The target is the GrdX protein of Proteiniborus sp. DW1, or possibly one domain of it, and the site of interest is a largely helical surface.

Target sequence: MEKVIITNNPLIKEKFASTYEVELYHKDYLGVLETVRDKIHLGHELLSHPLAGSIKPNETPYRTILISKNKKQLDMKSLTIIESAIETTKKFIANRPTPDWKDIALFDFQTVDLSLIENVLSNLI

The binder is a 119-residue nanobody with the starting sequence: EVQLVESGGGLVQPGGSLRLSCAASGRTFSVRLMGWFRQAPGQEREFVALIRLRSGSADYSDSAKGRFTISRDNAKNTVYLQMNSLKPEDTGVYFCAAIFLNWDGEVYWGQGTQVTVSS

Numbering runs sequentially along each chain rather than by an antibody scheme. The target site comprises helical residues R37, H41, M76, K77, L79, T80, I81, E83, S84 and E87, and loop residues H49, Q73 and L74. All structures and binding changes described here are computational predictions, not observations. Each round is compared with the parent sequence, the best design up to that point.

## Round 1: CDR2

In a word, the predicted binding of L50->M + R52->K + D59->R is worse. Neither parent nor variant has a reliable placement on the target, so contacts cannot explain the difference. The substitutions are discarded.

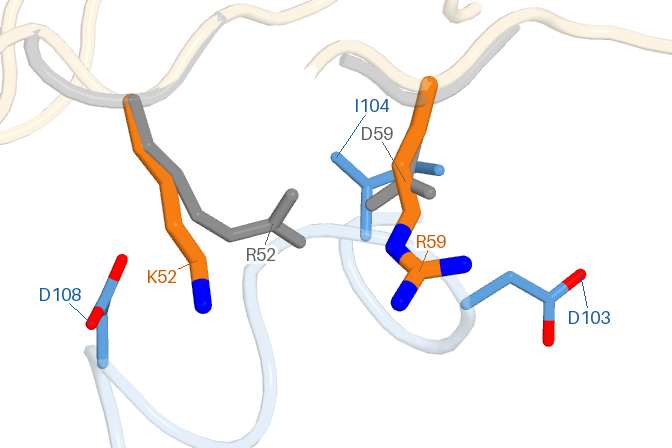
D59->R and R52->K near target D103, I104 and D108, with the parent overlaid on the variant's pose; old side chains are gray, new ones orange and target residues blue. Only one of the repeated predictions is pictured each time, with dashes for its possible hydrogen bonds; the description keeps to bonds found in a majority of the models.

## Round 2: Positions 33, 50 and 104

L33->M + L50->A + D104->E amounts to a predicted loss for binding. The binding geometry remains uncertain, leaving the cause unknown, and the starting sequence stands.

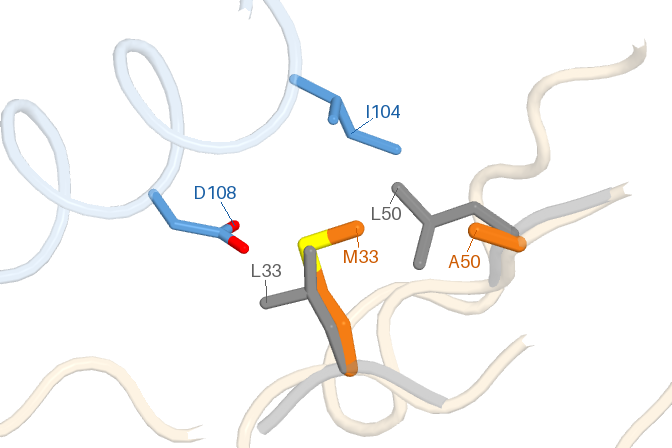
L33->M and L50->A near target I104 and D108, with the parent overlaid on the variant's pose.

## Round 3: Position 104

In this binder, D104->N leaves predicted binding about the same. The nanobody lacks a well-defined position with or without this CDR3 charge, and D104 is retained.

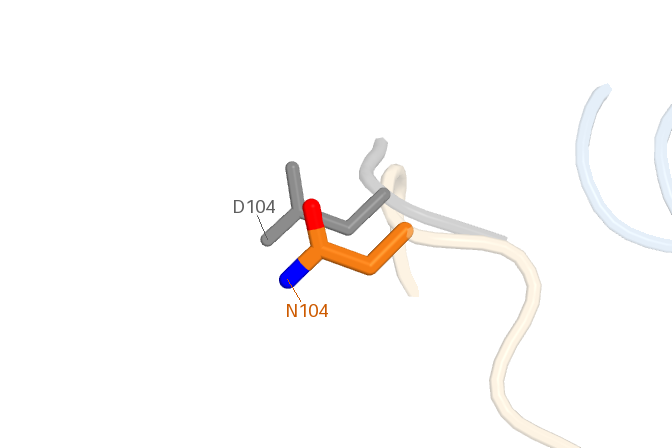
D104->N, with no target residue close enough to draw.

## Round 4: Position 102

Put briefly, N102->G makes predicted binding far better. Where the parent has no dependable pose, the variant sets CDR3 against target T80, with the G102 backbone hydrogen bonding to that residue, including backbone to backbone. Glycine has no side chain and unusual conformational freedom, either of which may let the loop approach the helix closely. This variant becomes the parent sequence.

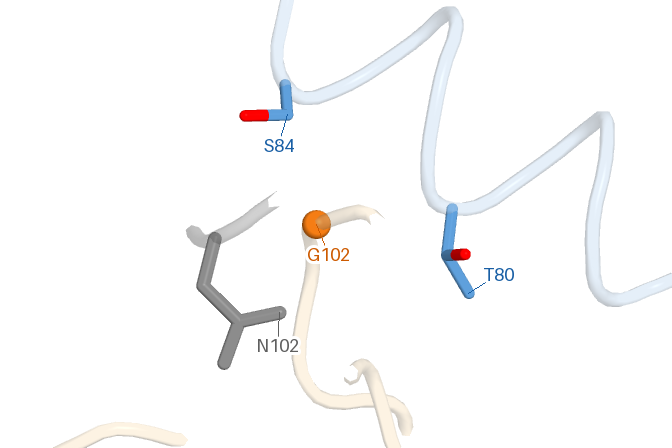
N102->G beside target T80 and S84.

## Round 5: Position 32

R32->K represents a large loss in predicted binding. In CDR1, R32 forms a salt bridge with target E87, whereas lysine holds no lasting contact, and the hydrogen bonds from G102 to target T80 also disappear. Positive charge alone seems insufficient; the reach and broad guanidinium group of arginine probably matter. R32 stays.

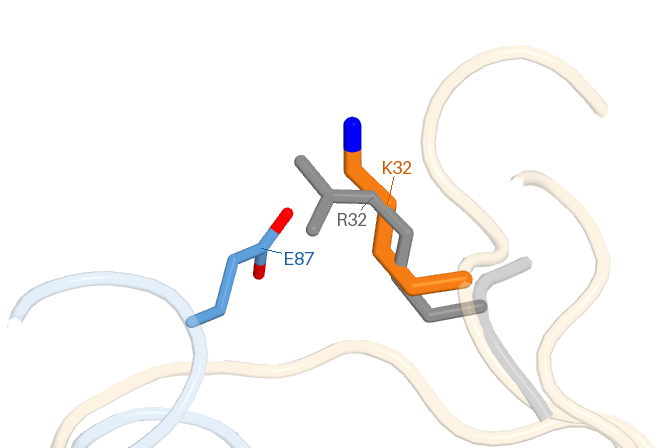
R32->K beside target E87.

## Round 6: Position 100

Here F100->Y sharply reduces modelled binding. F100 in CDR3 only grazes target T80, and tyrosine makes no stable contact. Nearby, G102 loses its bond to the target T80 backbone, and W103 its backbone bond to target K77. The added hydroxyl may therefore disturb the shape of the loop. The parent is unchanged.

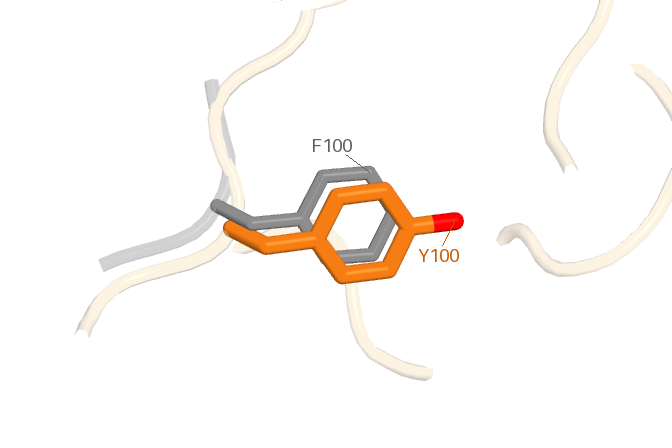
F100->Y, with no target residue within drawing range.

## Round 7: Position 103

For W103->D, the prediction in a word is better. Tryptophan rests against target I81 and bonds through its backbone to target K77; aspartate exchanges these contacts for a hydrogen bond to target H49. A small acceptor able to pair with histidine appears to suit this CDR3 position better than a bulky ring. D103 is carried forward.

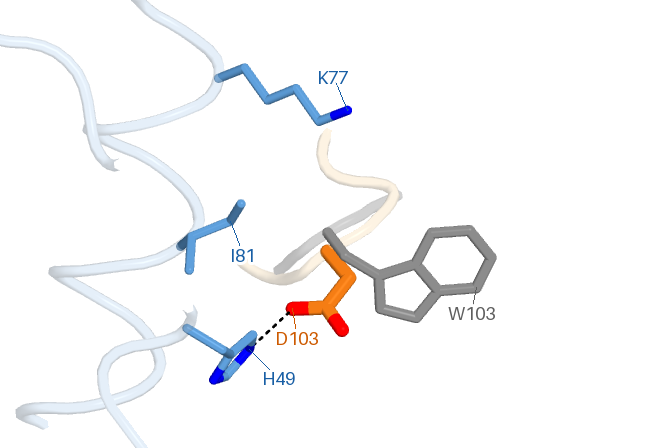
W103->D with target H49, K77 and I81.

## Round 8: Positions 30, 53 and 102

S30->G + L53->I + G102->N is a heavy loss for computed binding. Positions 30 and 53 have no persistent target contact before or after, while restoring N102 removes the hydrogen bonds to target T80. Binder L101 now lies against T80, but L33 leaves target L79 and D103 loses target H49. Round 4 makes the loss of glycine the likeliest cause, although the other substitutions may contribute. None is kept.

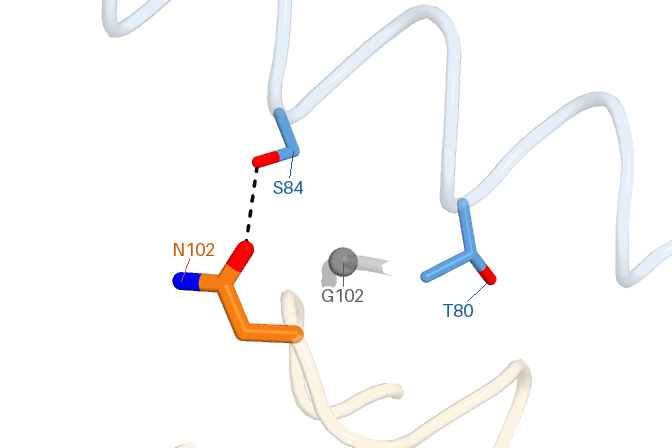
G102->N beside target T80 and S84.

## Round 9: CDR2 revisited

In this background, L50->I + R52->L + D59->N greatly reduces predicted binding. In the parent, L50 packs against target H41 and L79, R52 forms a salt bridge with target E83, and D59 also touches H41. The substitutions remove potential repulsions, of R52 with target R37 and D59 with target E83, yet the variant has no reliable pose. The lost salt bridge or altered packing may outweigh that relief, and the parent stands.

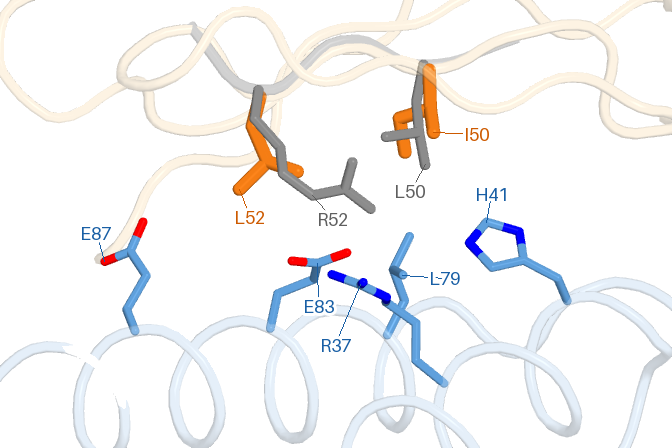
R52->L and L50->I overlaid on the parent's pose, with target R37, H41, L79, E83 and E87.

## Round 10: Position 104 revisited

The predicted effect of D104->N is, in short, neutral. Neither aspartate nor asparagine engages the target steadily, consistent with this charge mattering little. D104 again remains.

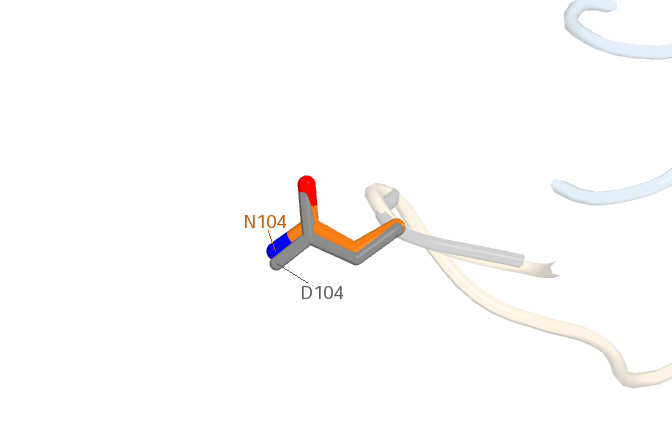
D104->N, with no target residue near enough to show.

## Round 11: Positions 30, 31 and 55

S30->G + V31->I + S55->D counts as a gain for predicted binding. None of these CDR1 and CDR2 positions maintains a target contact in either design, so the contacts offer no explanation and no single substitution can be credited. All three enter the parent sequence.

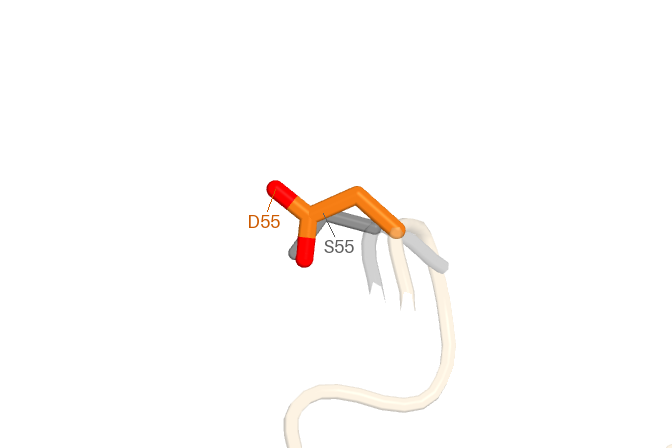
S55->D, with no target residue close enough to draw.

## Round 12: Positions 59, 100 and 105

Together, D59->S + F100->L + G105->Y strongly weaken modelled binding. In the parent, D59 lies against target H41, while F100 and G105 brush target T80; the variant cannot be placed with confidence. A tyrosine replacing glycine could crowd the helix, but its effect is not separable from the others. The set is dropped.

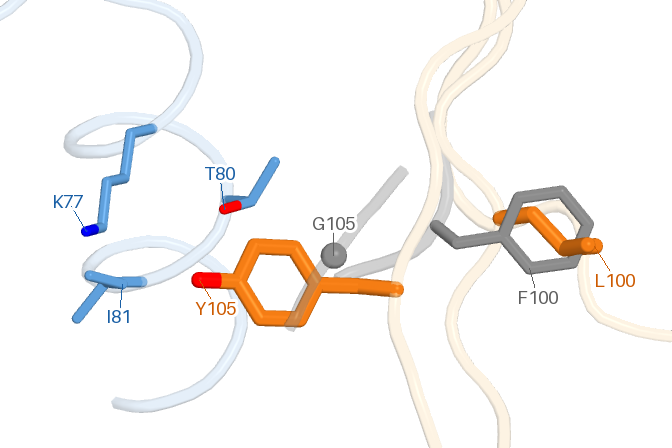
G105->Y and F100->L overlaid on the parent's pose, with target K77, T80 and I81.

## Round 13: Positions 32, 50 and 105

Summed up, R32->L + L50->K + G105->P is predicted to bind far worse, and no defined pose survives. Leucine cannot reproduce the salt bridge to target E87, lysine brings charge to the packing against target H41 and L79, and proline constrains the backbone near target T80. Any of these could be responsible, and none is adopted.

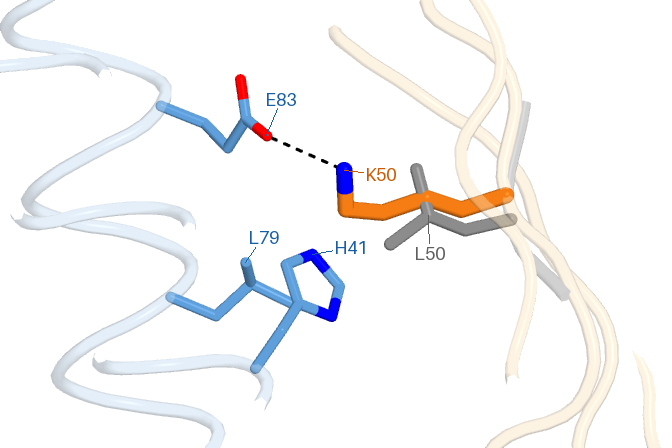
L50->K with target H41, L79 and E83.

## Round 14: Positions 50, 101 and 102

L50->K + L101->R + G102->A is a severe loss for expected binding. The parent packs L50 against target H41 and L79, and L101 along target E83, S84 and E87, whereas the variant's placement is uncertain. Charged residues may replace these leucines poorly despite the nearby glutamates, and alanine may obstruct the backbone's approach to target T80. The parent is retained.

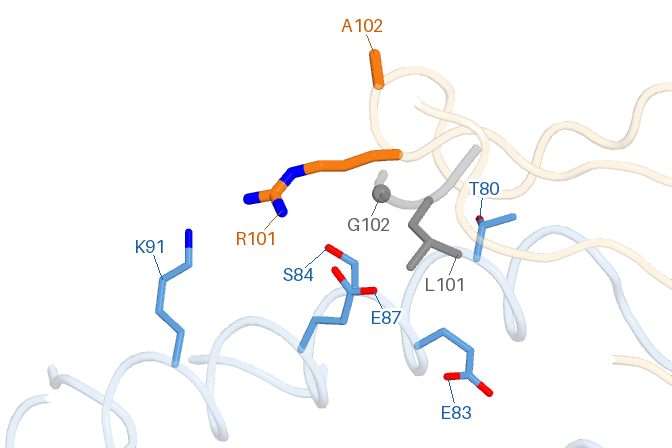
L101->R and G102->A overlaid on the parent's pose, with target T80, E83, S84, E87 and K91.

## Round 15: Position 32 revisited

In this binder, R32->Y greatly lowers predicted binding. Tyrosine packs against target E83 and E87 and hydrogen bonds to E87, but the salt bridge is gone. L50 also loses target L79, and G102 its bond to the target T80 backbone. Taken with the lysine result, this suggests that both the charge and the shape of arginine matter, and R32 is kept.

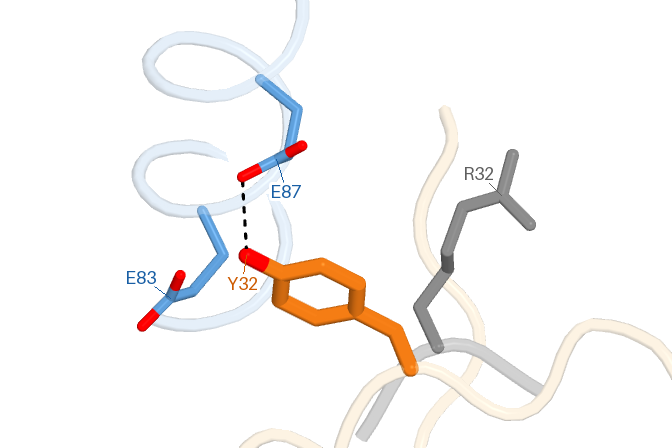
R32->Y beside target E83 and E87.

## What the target favors

The best design carries S30->G + V31->I + S55->D + N102->G + W103->D. It has a confidently modelled interface and is predicted to bind far better than the start.

Final sequence: EVQLVESGGGLVQPGGSLRLSCAASGRTFGIRLMGWFRQAPGQEREFVALIRLRDGSADYSDSAKGRFTISRDNAKNTVYLQMNSLKPEDTGVYFCAAIFLGDDGEVYWGQGTQVTVSS

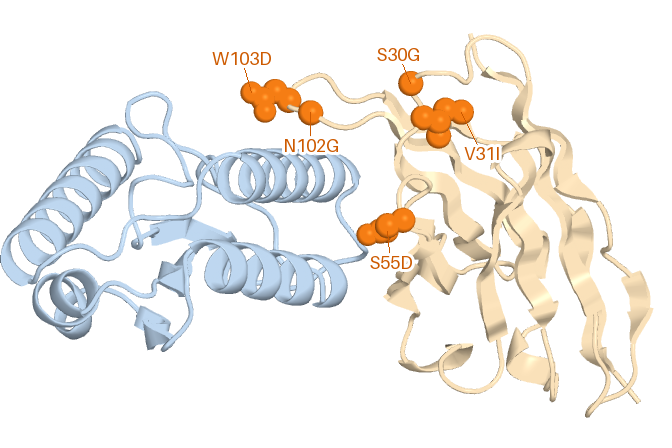
The final complex, with the target pale blue, the binder pale orange and side chains that differ from the start as orange spheres.

The predictions favor a binder whose CDR3 backbone meets target T80, with glycine at 102, aspartate at 103 for target H49, and arginine at 32 for target E87. Around these, binder L33, L50 and L101 supply nonpolar packing along the target helix from L79 to E87, and R52 pairs with target E83, although none of these four is tested alone. Hydrophobic F37, F47, I99 and V107 on the binder together cover target L74 and M76.

The predictions disfavor lysine or tyrosine at 32, asparagine at 102 and tyrosine at 100, showing that even conservative substitutions can unsettle neighboring contacts. Less certainly, because the evidence comes from combined substitutions, they argue against replacing L50, adding charge at 101, or placing a bulky or rigid residue at 105.